# Minibinder variants against a bacterial MobA-like NTP transferase domain

The target was a bacterial MobA-like NTP transferase domain-containing protein.

Target sequence: MSGIILASGFSRRMERDKLLLDINGMTIIERVIKTVCESYVDEVIMIYRKNEIKEIAKRYGIKTVFNKRAKLGQSEAVKLGIISSSKDVKGYMFFMGDQPFLKVEAINNIINVFKSGKYQLVVPIFDGKRGNPVIFSRDLRQQLLNISGDIGGRAVIQGLGDKVGFVYFNNRKIGMDIDTWENYLNCREWG

Starting binder sequence: QLERFEGVRIIDIYENKDGDLVVTVVTKDDFEKESRKIAKYIKELLKKLGYKSENLIIIIEKEN

Predicted starting complex, target first:
């Protein structure tokens, strides 16, 4: 399992880089990195744009890849993650850099469903809403390499039918992303 | 009023390290469309069986 952290996006709704904002003494991105490193993923790759984020990842000994094409959309980060993955991985698990409340056990439950071998895609649902992290089987590699824009992988899902597995979480906090100042201010004490 | 899901079967229950109830469920229903309703139904079943945890993880398995 290749764990790919997508950390090259732009903070359009916030004046500063949201991934460097602090929650109880740890940046949003560091919380994500730490949690992913403690999970069942076999390797961790972070797709980044800013050097400060690279320096945080360096402390965890993970692979980092600079995304010079970040303005072309999240599809570029997805492709870089896949290309940078080991050739023998069975799946790609995509983590958003702005989900600081993911738990190791939640990640591991999603991975264990993929390990059953029944599914090409495993999707978490947080209180009725699809979210991340999503696992794509390596069988979908070529399809993922052909996406464009900000789709992020949702277009690859269509037509898979019974090859899609779901894991439902009634706790919406663990799947929450931070996109606005209001999101941040409401949750900065949760950590 | 909660809907009833007669085709839903619980086949495994355990508690993970975070104290979540992890429940494996077999269903014929379209889980993606009905997910919150099915989750409410399962939480009620677990409460009747004496489980008290507030956090629920549901793993969906399909019948052949």
């Amino acid at each position: 399992m290749s764990g790919i952290i997508l950390a090259s996006g732009f903070s359009r709704r916030m004046e500063r880089d949201k991934l460097l904002l602090d929650i109880n003494g740890m940046t949003i991105i560091e919380r994500v990195i730490k949690t992913v490193c403690e999970s069942y993923v076999d390797e961790v790759i972070m797709i980044y744009r800013k050097n400060e984020i690279k320096e945080i990842a360096k402390r965890y000994g993970i692979k980092t890849v600079f995304n010079k094409r970040a303005k072309l959309g999240q599809s570029e980060a997805v492709k870089l993650g896949i290309i940078s993955s080991s050739k023998d991985v069975k799946g790609y698990m995509f983590f958003m850099g702005d989900q600081p409340f993911l738990k190791v056990e939640a990640i591991n439950n999603i991975i264990n469903v993929f390990k059953s071998g029944k599914y090409q895609l495993v999707v978490p649902i947080f209180d009725g809403k699809r979210g991340n992290p999503v696992i794509f089987s390596r069988d979908l590699r070529q399809q993922l390499l052909n996406i464009s824009g900000d789709i992020g992988g949702r277009a690859v899902i269509q037509g898979l039918g019974d090859k899609v597995g779901f894991v439902y979480f009634n706790n919406r906090k663990i799947g929450m992303d931070i996109d606005t100042w209001e999101n941040y201010l409401n949750c900065r004490e949760w950590g | 009023q909660l809907e009833r899901f007669e085709g839903v079967r619980i086949i495994d229950i355990y508690e993970n390290k975070d104290g979540d109830l992890v429940v494996t469920v077999v269903t014929k229903d379209d889980f993606e469309k009905e997910s919150r309703k099915i989750a409410k139904y399962i939480k009620e079943l677990l409460k009747k069986l004496g489980y008290k945890s507030e956090n629920l993880i549901i793993i969906i398995e399909k019948e052949n």

All structures and outcomes reported here came from computational prediction, and no affinity was measured.

Variant 1. I59V+K62P reduced predicted binding relative to the starting design, which remained the parent. Both positions lay in the binder's third strand. Val59, though shorter than isoleucine, still rested against target Val113, while Pro62 exchanged the lysine's marginal contact with target Asp162 for one with Tyr119. Proline lacks a backbone NH and often distorts strands, but the two mutations were not separated.

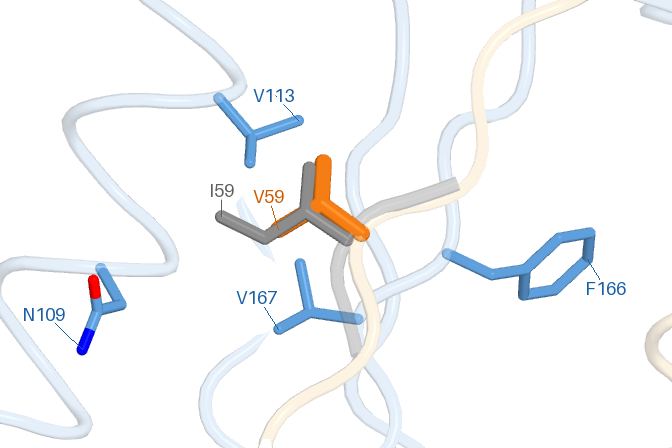
I59V near target Asn109, Val113, Phe166 and Val167, with the old side chain in gray, the new one in orange and target residues in blue. The close-ups each come from a single predicted structure, whose polar contacts are dashed; some don't hold up in repeat predictions, and the text doesn't count them.

Variant 2. D18E+N55D, both in binder loops, was predicted to be very harmful. Glu18 lay against target Glu105 as the aspartate had, and Asp55, like the asparagine, only grazed target Asn170 and Asn171. Binder Lys17 lost its contact with Glu105. A longer acid beside a glutamate may have been unfavorable, although these modest changes did not explain the size of the drop.

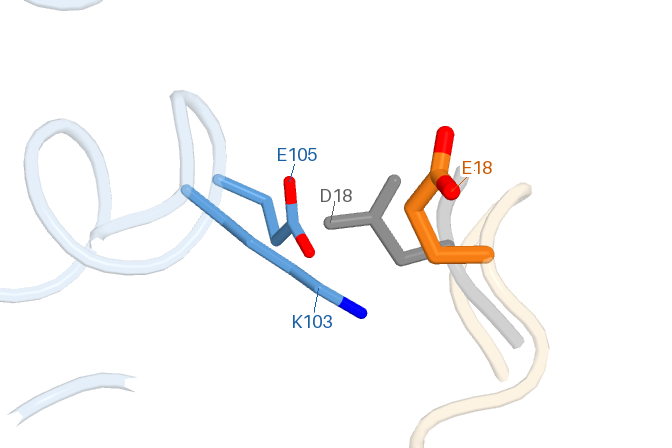
D18E with target Lys103 and Glu105.

Variant 3. D18H+I58M+K62H was inferior by the score. His18 stayed against target Glu105, and His62 made fuller contact with target Asp162. In the third strand, Met58 preserved both the backbone hydrogen bonding and the packing with target Tyr168. Elsewhere, binder Tyr14 lost its hydrogen bond to target Asn109, and binder Asp20 came close to Glu105, a potentially repulsive pairing.

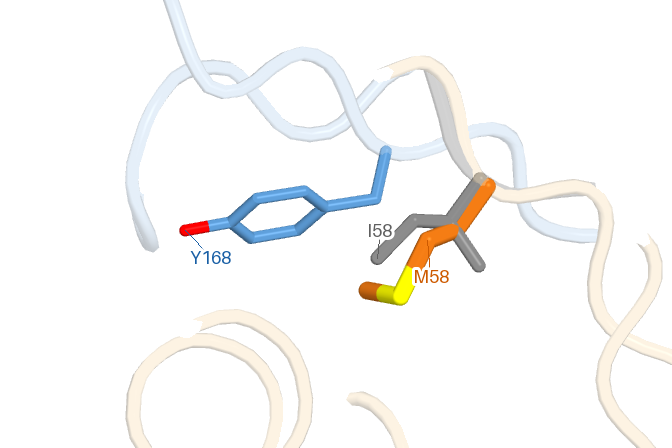
I58M beside target Tyr168.

Variant 4. With Y14L+E54L+I60N, predicted binding was greatly reduced. Leu14, in the first strand, could not replace the tyrosine's hydrogen bond to target Asn109, and Leu54, in a loop, lost a backbone hydrogen bond to target Asn170. Asn60 kept the third strand's backbone bonds to target Tyr119 and Phe166. The lost bonds may have contributed, as may the replacement of a hydrophobic strand former by asparagine.

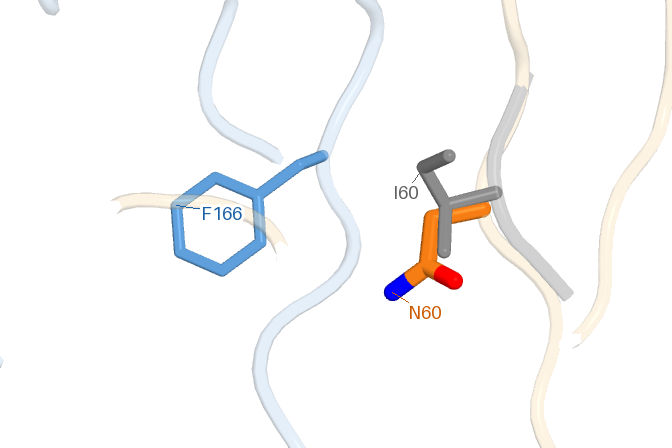
I60N beside target Phe166.

Variant 5. D20K+F31I+E61Q improved predicted binding and became the parent. In the second strand, Asp20 had made no lasting target contact, whereas Lys20 formed a salt bridge with target Glu105 and lay against Asn109. In the helix, Phe31 had touched target Ile125, Phe166 and Tyr168; the smaller Ile31 retained only Phe166. Gln61, in the third strand, gave up a salt bridge to target Lys118 but hydrogen-bonded to and rested against Tyr119.

The pose also shifted. Binder Asp12 took over the bridge to Lys118, binder Asp18 left Glu105 to hydrogen-bond with target Tyr40, and binder Tyr14 lost its bond to Asn109. Better charge matching around Glu105 was a plausible benefit, but no mutation was tested alone.

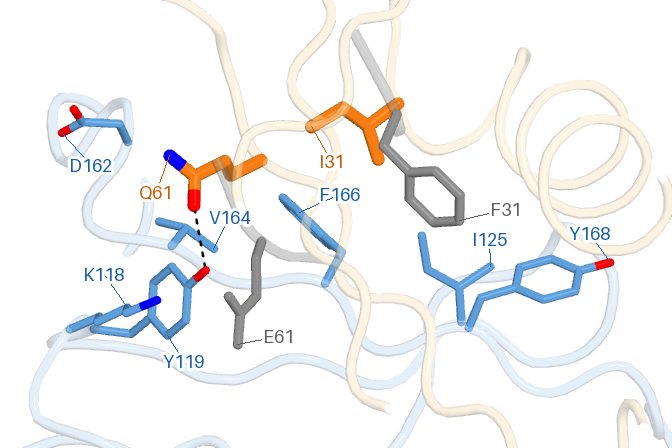
F31I+E61Q with target Lys118, Tyr119, Ile125, Phe166 and Tyr168.

Variant 6. I59K+I60Q was far inferior by the score, and no reliable complex was predicted. In the parent, Ile59 had nestled against target Val113, Tyr119 and Gly165, while Ile60 had paired through its backbone with target Phe166. Charged and polar side chains were probably poorly suited to this largely nonpolar stretch of the interface.

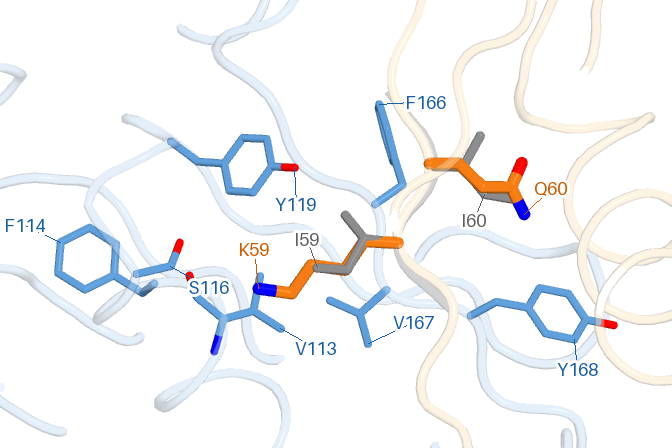
I59K+I60Q laid onto the parent's pose, near target Val113, Tyr119, Phe166 and Val167.

Variant 7. R36V+I58Y was predicted to be harmful. Arg36, in the helix, had formed a salt bridge and a hydrogen bond with target Asp127, although it sat near the like-charged target Arg172. Val36 touched target Tyr168 instead. Tyr58 kept its backbone pairing with Tyr168 and added side-chain contact, while binder Lys43 lost a hydrogen bond to target Asn170. The added packing apparently did not repay the lost polar interactions.

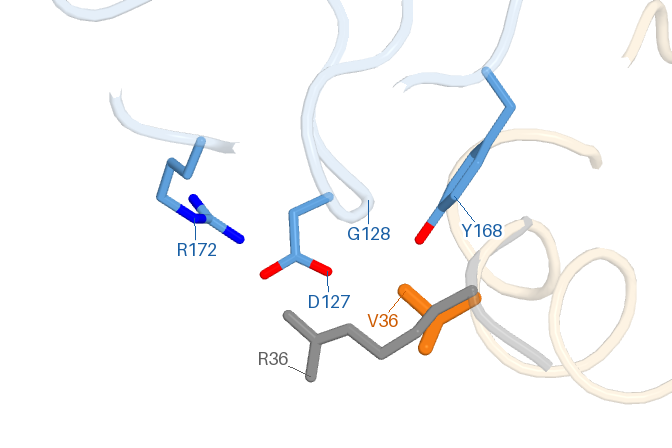
R36V with target Asp127, Gly128, Tyr168 and Arg172.

Variant 8. For E32F+I58F, predicted binding was sharply reduced. Glu32, in the helix, had lain against target Lys129 and Arg130 and hydrogen-bonded to the Arg130 backbone. Phe32 lost that bond and contacted target Ile125, Arg130 and Phe166. Phe58 kept the strand pairing and leaned on target Tyr168. Binder Ser35 lost contact with Ile125, and Lys43 again lost its bond, suggesting that the rings disturbed the seating of the helix.

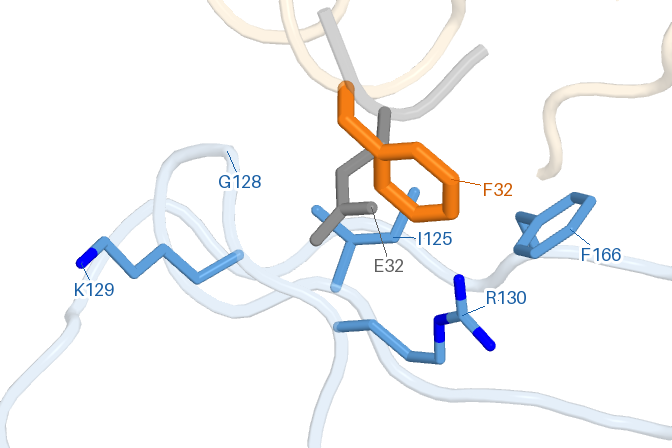
E32F with target Ile125, Lys129, Arg130 and Phe166.

Variant 9. I31R+A39L was predicted to be strongly harmful, and the binder could not be placed with confidence. These helix positions had faced aromatic target residues, Ile31 meeting Phe166 and Ala39 meeting Tyr168. A charge on that hydrophobic surface was a plausible cause, though the larger Leu39 could also have contributed.

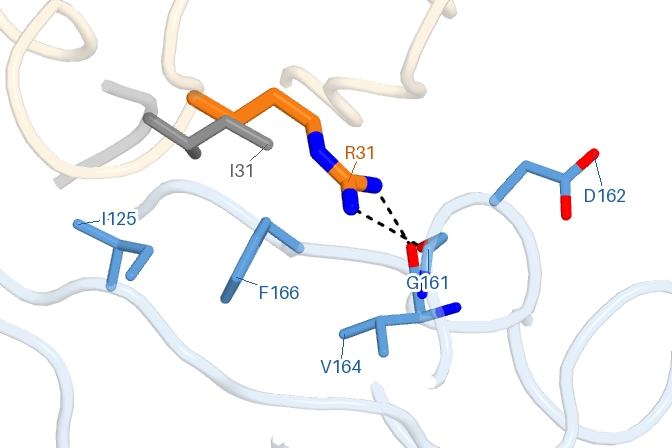
I31R near target Ile125, Val164 and Phe166.

Variant 10. K20R+I59M reduced predicted binding. Arg20 preserved the salt bridge to target Glu105 but lost the lysine's contact with Asn109. Met59 kept the isoleucine's partners and also reached target Phe166 and Val167. Broader contact thus did not ensure a better result, perhaps because flexible methionine supports a strand less well than a beta-branched residue.

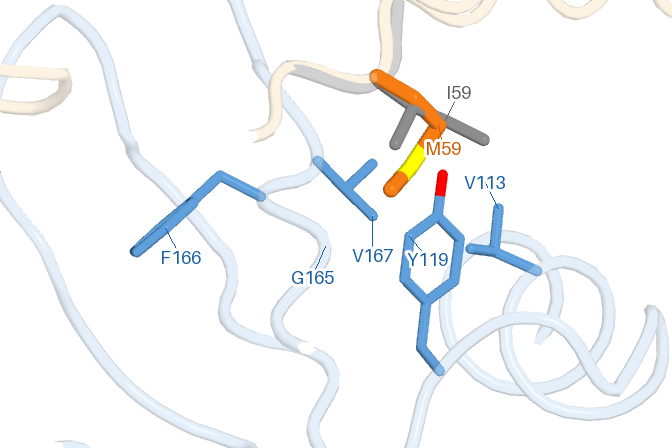
I59M with target Val113, Tyr119, Gly165, Phe166 and Val167.

Variant 11. Predicted binding was greatly reduced by E32R+A39S, which yielded no dependable binding arrangement. The first mutation reversed the charge facing target Lys129 and Arg130, making repulsion a likely explanation. The second added a hydroxyl where alanine had made nonpolar contact with target Tyr168.

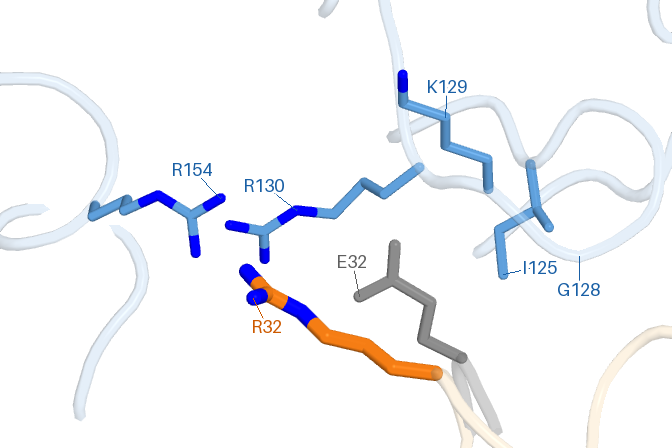
E32R laid onto the parent's pose, near target Lys129, Arg130 and Arg154.

Variant 12. D18M+A39W+I57F was inferior to the parent by the score. Met18 lost the aspartate's hydrogen bonds to target Tyr40 and Asn112. Trp39 reached beyond target Tyr168 to Asn170, and Phe57, in the third strand, extended from target Asn109 to Val113, Val167 and Phe169. However, binder Lys20 no longer lay against Glu105 and Asn109, and Lys43 lost its bond. Added bulk again seemed a poor exchange for polar contacts.

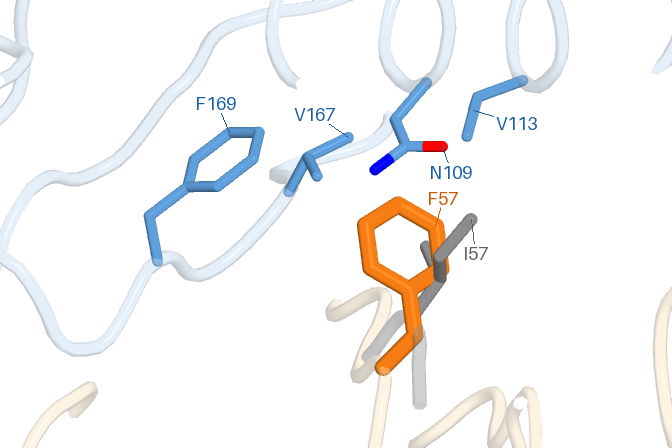
I57F with target Asn109, Val113, Val167 and Phe169.

Variant 13. E32F+A39F+I59V left predicted binding essentially unchanged, and the parent was retained. Phe32 made the same contacts as in variant 8, Phe39 touched target Tyr168 and Asn170, and Val59 kept the isoleucine's partners. Binder Lys43 lost its bond here too. Phe32 was therefore tolerable in some settings: Phe58 may have driven the earlier drop, or the accompanying mutations here may have offset a cost.

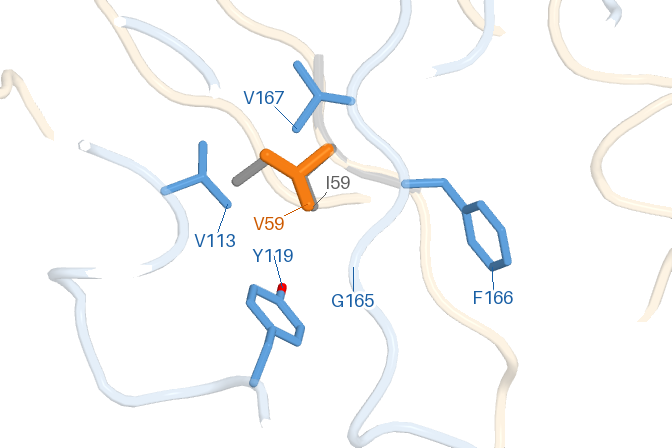
I59V with target Val113, Tyr119, Gly165, Phe166 and Val167.

Variant 14. D12W+Q61L+N64A was predicted to be very harmful, leaving the binder's position uncertain. Trp12, in the first strand, could not reproduce the salt bridge to target Lys118, nor could Leu61 supply the glutamine's hydrogen bond to target Tyr119. The terminal Asn64 had only brushed target Asp162, so the other losses seemed likelier causes.

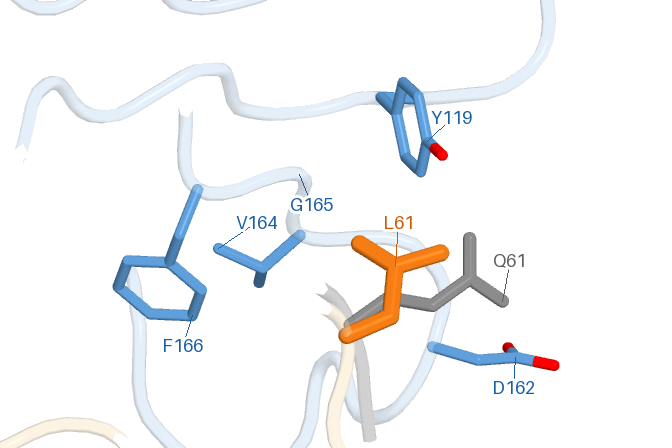
Q61L laid onto the parent's pose, near target Tyr119, Asp162 and Val164.

Variant 15. With D18N+I59L, predicted binding was reduced. Despite its similar size, neutral Asn18 lost the hydrogen bonds to target Tyr40 and Asn112, and binder Lys20 again lost its packing against target Glu105 and Asn109. Leu59 kept the isoleucine's partners. Together with variant 12, this suggested that the Asp18 carboxylate helped position this part of the binder.

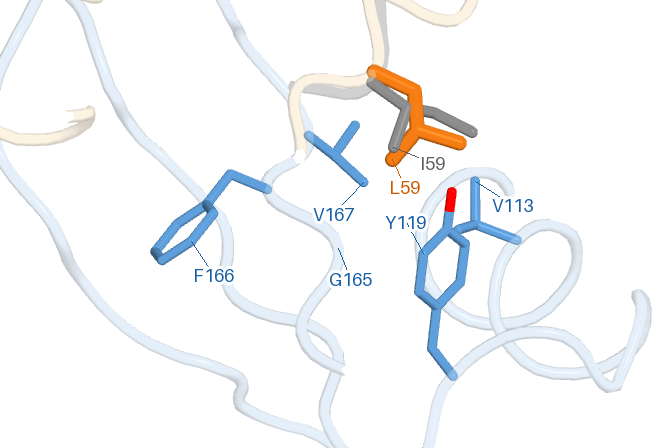
I59L with target Val113, Tyr119, Gly165, Phe166 and Val167.

Variant 16. S53I+I59V was superior by the score and became the new parent. Loop position 53 had no persistent target contact as either serine or isoleucine, and Val59 still met target Val113, Tyr119 and Gly165. The contacts did not explain the gain. Because I59V had also appeared in an inferior and an unchanged variant, it could not be credited alone.

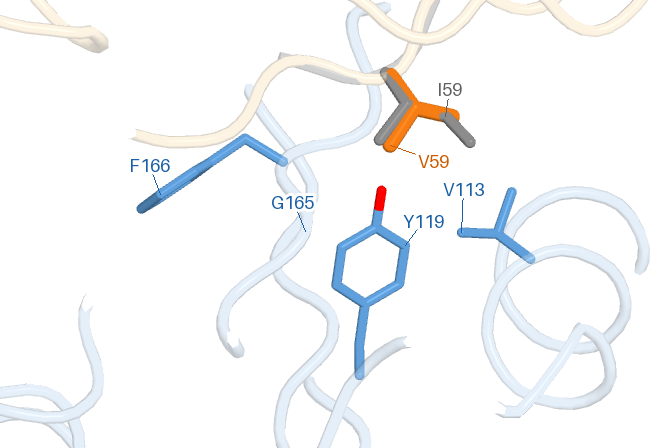
I59V with target Val113, Tyr119, Gly165 and Phe166.

Variant 17. D12E+S35P+K62P reduced predicted binding. Glu12 maintained the salt bridge to target Lys118. Pro35 added target Gly128 to the serine's contacts with Ile125 and Tyr168, and Pro62 settled against target Gly161 and Phe166, where the lysine had made little contact. Binder Glu32 lost its hydrogen bond to the target Arg130 backbone. Prolines within the helix and strand may have strained the binder's backbone.

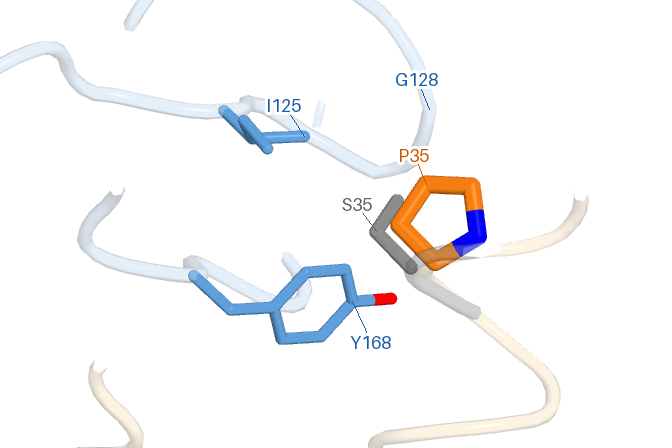
S35P with target Ile125, Gly128 and Tyr168.

Variant 18. D12E+I60M was predicted to be harmless but offered no clear gain, so it was not carried forward. Glu12 again bridged to target Lys118, while Met60 kept the backbone pairing with target Phe166 and added contact with Tyr168. Binder Lys20 lost contact with target Asn109, and Glu32 again lost its hydrogen bond. Both losses were tolerated here, which pointed to the prolines as the likelier problem in variant 17.

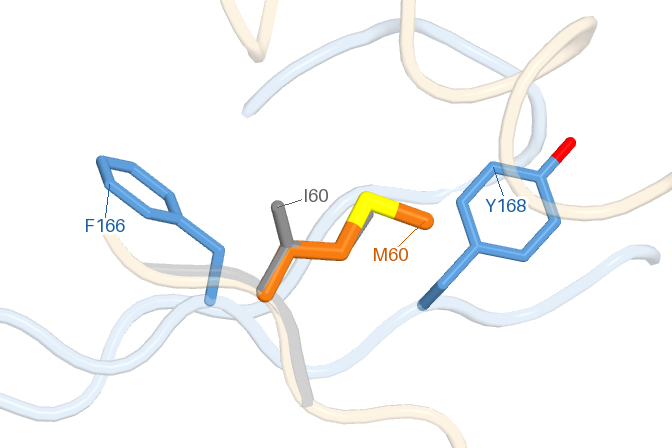
I60M with target Phe166 and Tyr168.

The best design overall was variant 16, which carried D20K+F31I+S53I+I59V+E61Q. Its predicted binding was greatly improved over the start, and its interface was modelled with confidence.

Final binder sequence: QLERFEGVRIIDIYENKDGKLVVTVVTKDDIEKESRKIAKYIKELLKKLGYKIENLIIVIQKEN

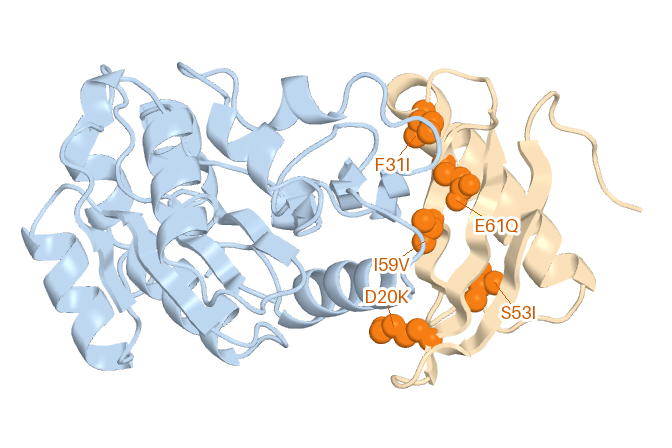
The final complex, with the target in pale blue, the binder in pale orange and side chains that differ from the start as orange spheres.

The predictions favored a binder strand paired with the target's own, through backbone hydrogen bonds from Ile58 to target Tyr168 and from Ile60 to target Phe166. Isoleucine was preferred at binder position 58, valine or isoleucine at 59 against target Val113 and Tyr119, and isoleucine or methionine at 60. In the helix, Ile31, Ser35 and Ala39 covered the target's hydrophobic Ile125, Phe166 and Tyr168.

Around this core, the predictions favored complementary charges: an acid at binder position 12 for target Lys118, Lys20 for target Glu105, Glu32 for target Arg130, and Arg36 for target Asp127. Binder Asp18 supplied hydrogen bonds to target Tyr40 and Asn112, and Gln61 to target Tyr119.

Features to avoid, all inferred from combined mutations, were positive charge at binder positions 31, 32 or 59, polar residues at 60, aromatic rings at 58, prolines within the helix or pairing strand, and hydrophobic replacements for the polar residues at 12, 18, 36 and 61.